User: What surface does this antibody Fv cover on its target, a helix-turn-helix domain-containing protein from Enterobacterales?

Target: MVNNRSFVERFSIKINDIRVEKNLTIEQLADLASVHRTTIGLIIRNERSPSLQMAKQITDALGIHLSEIIAQIEVEIEIDKGID

Starting Fv: VH: EVQLQQSGAELVKPGASVKLSCTASGFPLIYYFSHWVKQRPEKGLEWIGRIYPEDDDTKYDPKFQDKATITADTSSNTAYLQLSSLTSEDTAVYYCAGSYYSGMKYWGQGTTLTVSS VL: DIQMTQSPASLSASVGETVTITCRASGNIEYKLAWYQQKQGKSPQLLVYNANNLADGVPSRFSGSGSGTQYSLKINSLQPEDFGSYYCQHYLKGYGTFGGGTKLEIK

A model of the two together, with the target as the first chain:
């Protein structure tokens, strides 16, 4: 079975899962990332795709390397391609 | 484990307002989309709107924008649908449903609203 | 906003047959499409999400497909419990618009 979740949707899910685990509000993440609160809301709801720079700001604010998030998403995509 | 429990049936007069409730158990409502769906007898499903409770973000189908108000109380893990200026066309079953980056996986049992003089 | 056109509105079929129900979106919905089954007097139940992912507990005789603006639900080897109403729904950008529904009746 192939999961059709896009790269950007997977990014939104991972960012939001980390934010919730760290007990950060949308406002707190926005402050830490220097991104408007409304934009963080749109990104976590998967209603806007972040730019590369914005994705880096968000992952830095969460204390995780953007490269680690990207690698996790790429592994998920490979696994989903191989699941039948 | 995960349940959405809706408030009981309502019988109301035209022109009144009503507030229906939907209480989640087994998950924190704050992080999920809470949807409301209308179904008139022998009719299809109509999406009314939804709320993302953490940032109080709401979206409505244009048909319901002047009829419905969706709110949530994260401390009681409950979503609400308020319907105003009731008419016989508002007679229906109203469902709440929850989603998280997927379709509406969780559904309440429905609340029957009857608007009659 | 994006509208969903579902066809057919009704369908008669016999147990053991294969049926296909379609939905067309008025714009690209990026695989953000779900299918629901509703039995008489019951709440809807999720069958498929993201166009082709079966929800937990859904028999493998159900399958979803499609991309862009056109999507389908296929039911192989119909069983007596499969008769009822079916709805597609898009959820692009936090919306939740349903198609008009398909009533699947026993022939």
């Amino acid at each position: 079975m192939v999961n059709n979740r896009s790269f950007v949707e997977r990014f939104s899910i991972k960012i939001n899962d980390i934010r919730v685990e760290k007990n950060l509000t949308i406002e707190q993440l926005a402050d830490l990332a220097s991104v408007h609160r409304t934009t963080i809301g749109l990104i976590i709801r998967n209603e806007r795709s972040p730019s590369l720079q914005m994705a880096k700001q968000i992952t830095d604010a969460l204390g995780i390397h953007l490269s680690e998030i990207i690698a996790q998403i790429e592994v998920e995509i490979e696994i989903d391609k191989g699941i039948d | 484990e995960v349940q959405l429990q809706q408030s009981g049936a309502e019988l109301v007069k035209p022109g009144a307002s009503v507030k229906l409730s939907c209480t989640a158990s087994g998950f924190p409502l704050i992080y999920y989309f809470s949807h409301w769906v209308k179904q008139r007898p022998e009719k299809g499903l109509e999406w009314i709107g939804r709320i993302y409770p953490e940032d109080d973000d709401t979206k409505y189908d244009p048909k319901f924008q002047d009829k419905a108000t969706i709110t949530a109380d994260t401390s009681s893990n409950t979503a609400y649908l308020q319907l105003s200026s009731l008419t016989s066309e508002d007679t229906a079953v109203y469902y709440c449903a929850g989603s998280y980056y997927s379709g509406m996986k969780y559904w309440g049992q429905g609340t029957t609203l009857t608007v009659s003089s | 906003d994006i509208q969903m056109t579902q066809s057919p509105a009704s369908l008669s079929a016999s147990v053991g047959e294969t049926v296909t129900i379609t939905c067309r979106a008025s714009g690209n919905i990026e695989y953000k499409l779900a299918w629901y089954q509703q039995k008489q007097g019951k709440s809807p139940q999720l069958l498929v999400y993201n166009a082709n992912n079966l929800a937990d507990g859904v028999p493998s005789r159900f399958s979803g497909s499609g991309s862009g603006t056109q999507y389908s639900l296929k039911i192989n080897s119909l069983q007596p419990e499969d008769f009822g109403s079916y709805y597609c729904q898009h959820y692009l950008k936090g919306y939740g618009t349903f198609g008009g529904g398909t009533k699947l009746e026993i022939k």

Advisor: It covers the N-terminal loop around Asn4 and Arg5, a helical face from Ile13 to Val20, and a patch containing Ile26, Ile44, Arg45 and Glu47. All structures and binding changes here are computed predictions, not laboratory measurements. H: and L: mark the binder's heavy and light chains, each numbered sequentially, while target residues have no prefix.

User: What does H:Tyr52Asn do?

Advisor: H:Tyr52, in CDR-H2, rests against Ile44 and Arg45. The mutant is predicted to bind far more weakly than the starting design, our baseline. It has no reliable placement on the target, but asparagine probably cannot replace the ring's broad packing surface.

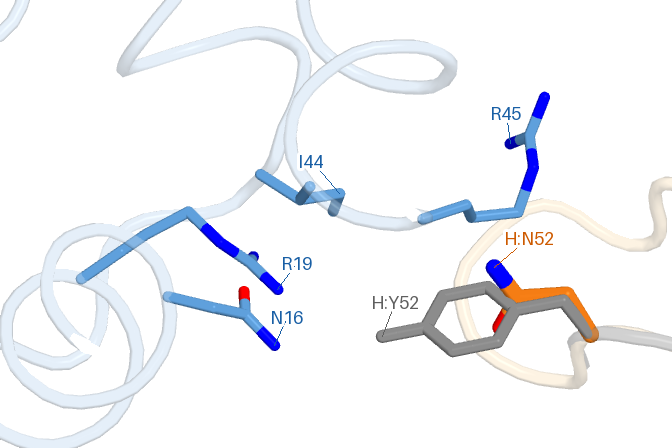
H:Tyr52Asn overlaid on the baseline pose, with the old side chain gray, the new one orange, and target residues Asn16, Arg19, Ile44 and Arg45 blue. The close-ups each come from a single predicted structure, whose polar contacts are dashed; only those that persist from model to model count as bonds in the text.

User: And H:Tyr52Arg?

Advisor: This replaces the same ring beside Ile44 and Arg45, and predicted affinity is again much lower. The pose is uncertain. Arginine has length but no aromatic face, and its charge likely suits the neighborhood of Arg19 and Arg45 poorly.

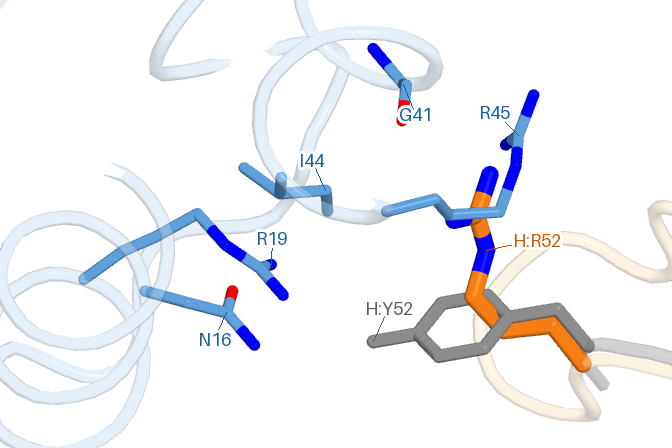
H:Tyr52Arg overlaid on the baseline pose near Arg19, Ile44 and Arg45.

User: What about L:Leu54Ile?

Advisor: L:Leu54, in CDR-L2, makes no consistent target contact. Predicted binding is essentially unchanged, so leucine stays. Isoleucine grazes Met1, and H:Tyr101 gains packing against Ile44, but a conservative replacement at the rim seems to matter little.

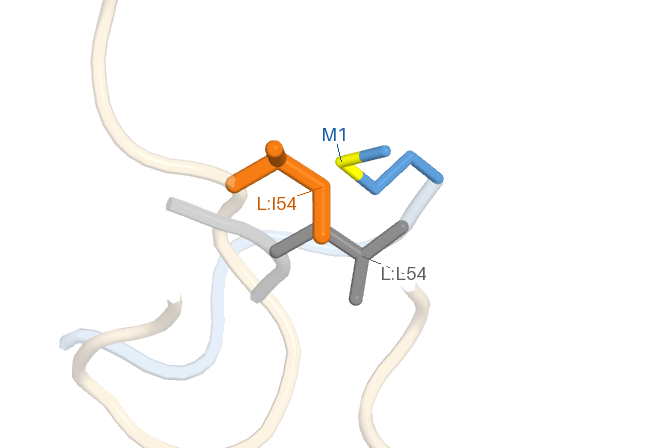
L:Leu54Ile beside Met1.

User: How does H:Asp55Glu fare?

Advisor: H:Asp55, in CDR-H2, lies against Ile26 and forms a salt bridge with Arg45. The result is a large predicted loss, with no dependable pose. Since the charge is preserved, the extra methylene may push the carboxylate out of a snug site.

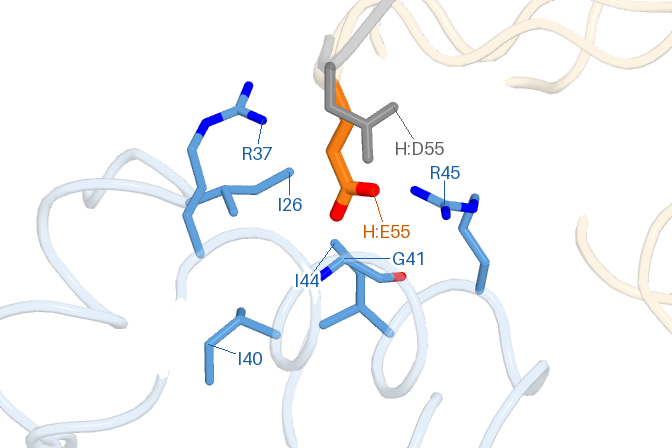
H:Asp55Glu overlaid on the baseline pose near Ile26, Arg37 and Arg45.

User: What happens with L:Tyr31Met?

Advisor: L:Tyr31, in CDR-L1, leans on Asn4. This mutant is predicted to bind worse. Its contacts cannot be assigned with confidence, though flexible methionine may support Asn4 less well than a flat ring does.

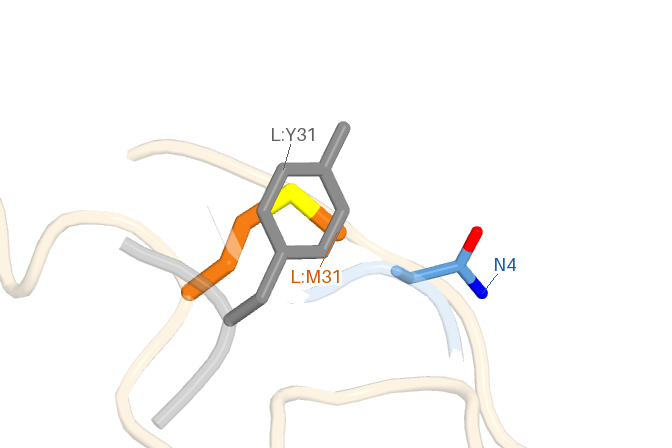
L:Tyr31Met beside Asn4.

User: And H:Tyr101Gly?

Advisor: H:Tyr101, in CDR-H3, packs against Ile13 and hydrogen-bonds to Asn16 and the Ile44 backbone, while its own backbone bonds to Arg5. Predicted affinity falls sharply, and no clear pose emerges. Glycine removes a side chain that spans two helices and probably loosens the loop too.

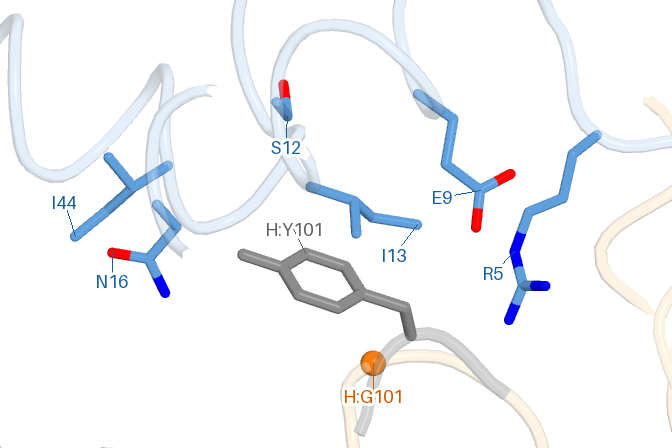
H:Tyr101Gly overlaid on the baseline pose near Arg5, Ile13, Asn16 and Ile44.

User: What does H:Ser102Asp do?

Advisor: H:Ser102, also in CDR-H3, hydrogen-bonds to Arg5. The mutant is predicted to bind far more tightly and becomes the baseline. Aspartate makes a salt bridge with Arg5, which apparently outweighs both its closeness to the negative Glu9 and the loss of the H:Tyr101 backbone bond to Arg5.

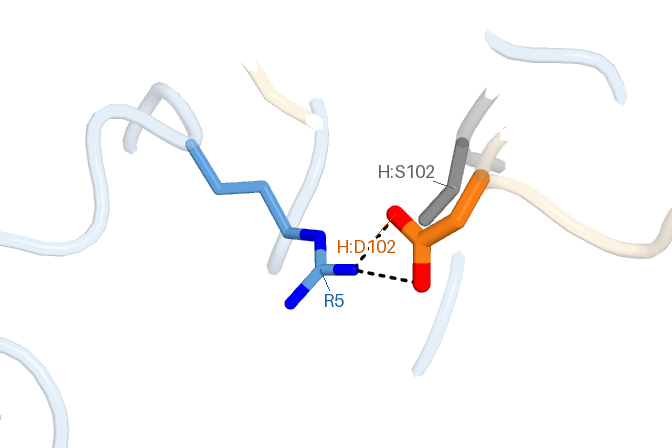
H:Ser102Asp beside Arg5.

User: How about H:Tyr32His?

Advisor: H:Tyr32, in CDR-H1, has no stable contact with the target. There is a predicted gain, and the replacement is carried forward. Histidine makes no stable contact either, and H:Tyr100 loses a hydrogen bond to Asn16, so the contacts do not explain the improvement.

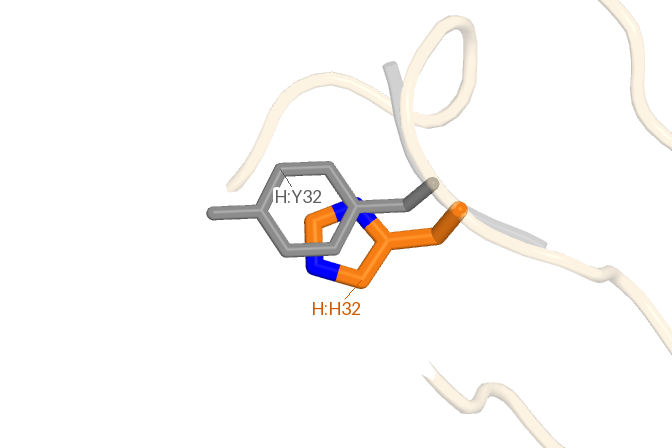
H:Tyr32His, with no target residue near enough to draw.

User: And L:Asn53Phe?

Advisor: In the current baseline, L:Asn53 of CDR-L2 only brushes Met1, Val2 and Asn3. The mutant is predicted to bind more weakly, even though phenylalanine packs against Val2 and Asn3. Perhaps this terminal loop offers too little shelter for a large hydrophobic ring.

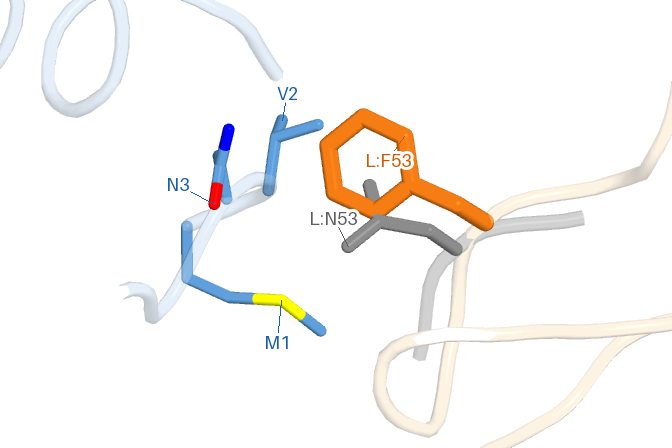
L:Asn53Phe beside Met1, Val2 and Asn3.

User: What comes of H:Arg50Tyr?

Advisor: H:Arg50, in CDR-H2, forms a salt bridge with Glu47 while sitting near the positive Arg45. Predicted affinity is much lower. Tyrosine scarcely reaches Glu47, although H:Tyr100 regains its bond to Asn16. Losing the charge pair likely costs more than relieving the repulsion saves.

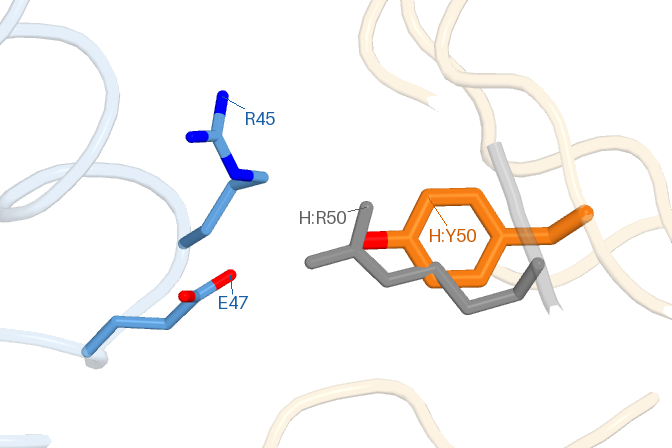
H:Arg50Tyr beside Arg45 and Glu47.

User: What does H:Tyr52Asn do on this baseline?

Advisor: H:Tyr52 still rests on Ile44 and Arg45. Once more the predicted loss is large and the pose unresolved. The replacements adopted since the start evidently cannot make up for the missing ring.

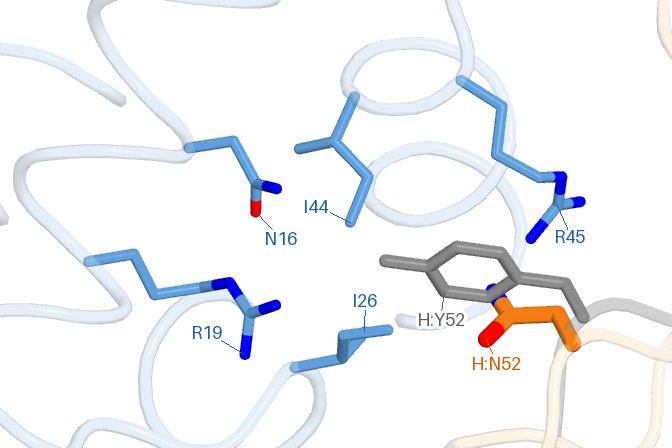
H:Tyr52Asn near Arg19, Ile26, Ile44 and Arg45.

User: And H:Asp102Thr?

Advisor: H:Asp102 pairs with Arg5 and lies close to Glu9. The mutant is predicted to bind far worse. Threonine hardly touches Arg5, although hydrogen bonds return between H:Tyr100 and Asn16, the H:Tyr101 backbone and Arg5, and the L:Asn50 backbone and Asn4. These seem a poor substitute for the salt bridge.

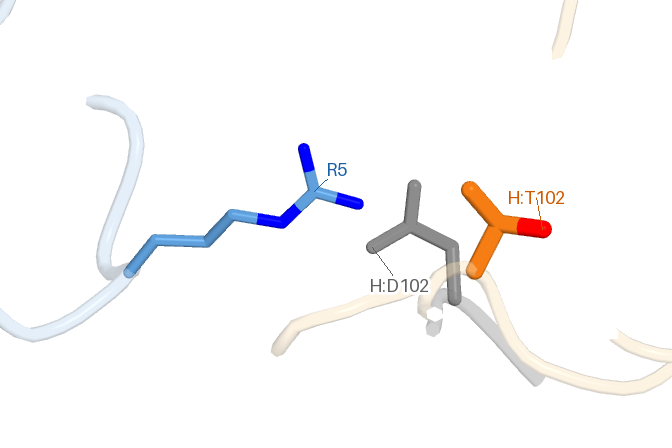
H:Asp102Thr beside Arg5.

User: What about L:Gly94Asp?

Advisor: L:Gly94, in CDR-L3, makes only glancing contact with Glu47. The replacement brings a large predicted loss. It places a carboxylate near that of Glu47, so repulsion is the likely cause, though the loop may also need glycine's flexibility. Several heavy-chain contacts shift, and H:Asp55 no longer packs against Ile26.

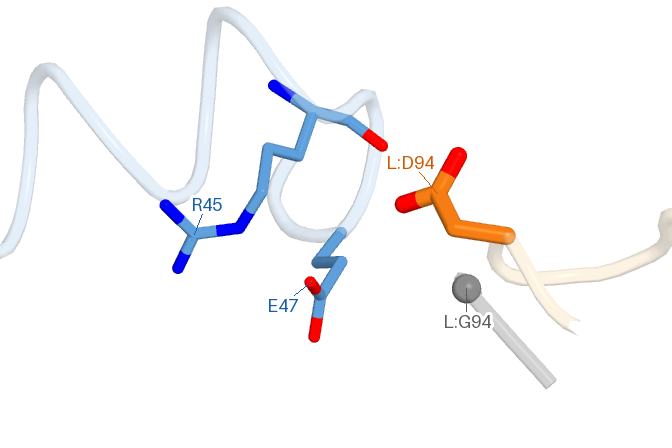
L:Gly94Asp near Arg45 and Glu47.

User: How does H:Glu54Asp fare?

Advisor: H:Glu54, in CDR-H2, forms a salt bridge with Arg19, packs against Ile26 and hydrogen-bonds to that residue's backbone. Predicted affinity is higher, making this the new baseline. Aspartate keeps those contacts and adds packing against Thr25. H:Tyr31 now touches Arg19 and bonds to the Leu24 backbone, and H:Tyr52 bonds to Arg19. Meanwhile, H:Lys59 loses its salt bridge with Glu47, and H:Asp102 is no longer close to Glu9. The shorter acid may let the neighboring loops settle nearer the target.

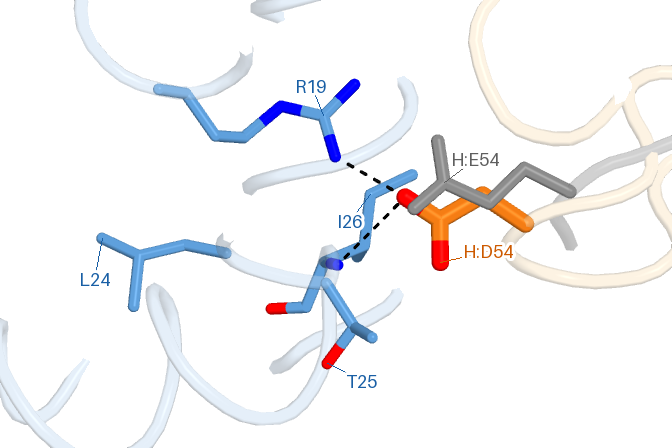
H:Glu54Asp among Arg19, Leu24, Thr25 and Ile26.

User: And H:Asp102Ser?

Advisor: This restores the original serine where aspartate pairs with Arg5. The mutant is predicted to bind more weakly, so aspartate stays. Serine hydrogen-bonds to Arg5, as does the H:Tyr101 backbone, and L:Lys32 gains a bond to Asn46. As with threonine, neutral contacts appear unable to match the charge pair.

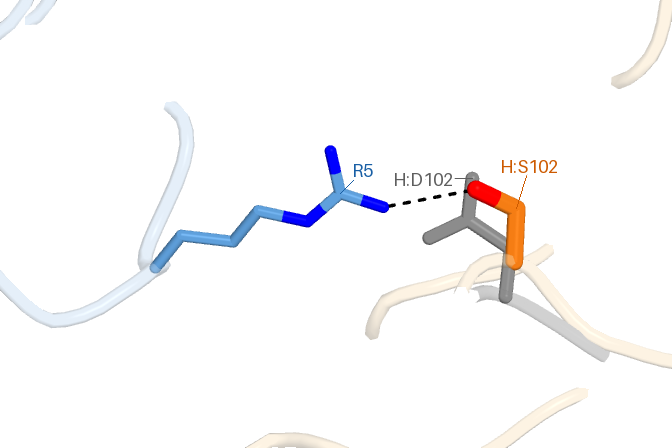
H:Asp102Ser beside Arg5.

User: Which design comes out best, and what does this target want from a binder?

Advisor: The best carries H:Tyr32His + H:Glu54Asp + H:Ser102Asp. It is predicted to bind far better than the start, with a confidently modelled interface.

Final Fv: VH: EVQLQQSGAELVKPGASVKLSCTASGFPLIYHFSHWVKQRPEKGLEWIGRIYPDDDDTKYDPKFQDKATITADTSSNTAYLQLSSLTSEDTAVYYCAGSYYDGMKYWGQGTTLTVSS VL: DIQMTQSPASLSASVGETVTITCRASGNIEYKLAWYQQKQGKSPQLLVYNANNLADGVPSRFSGSGSGTQYSLKINSLQPEDFGSYYCQHYLKGYGTFGGGTKLEIK

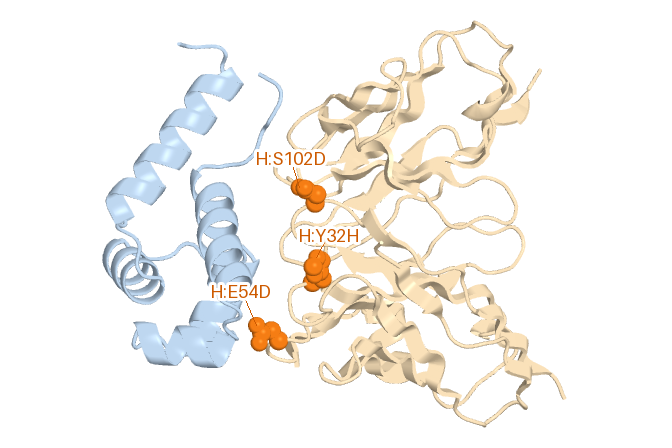
The whole final complex, with the target pale blue, the binder pale orange and the side chains changed from the start as orange spheres.

The predictions favor acids facing the target's arginines: H:Asp102 at Arg5, H:Asp54 at Arg19 and H:Asp55 at Arg45. Length matters as well as charge, since aspartate is preferred to glutamate at both H:54 and H:55. Near Glu47, they favor the positive H:Arg50 and disfavor an acid at L:94.

They also favor keeping tyrosine at H:52 and H:101, against the helices, and at L:31, against Asn4. Histidine is preferred to tyrosine at H:32, for no reason visible in the contacts. The changes to avoid are removing those interface rings, neutralizing H:50 or H:102, and putting a bulky phenylalanine at L:53, where added contact comes with lower predicted affinity.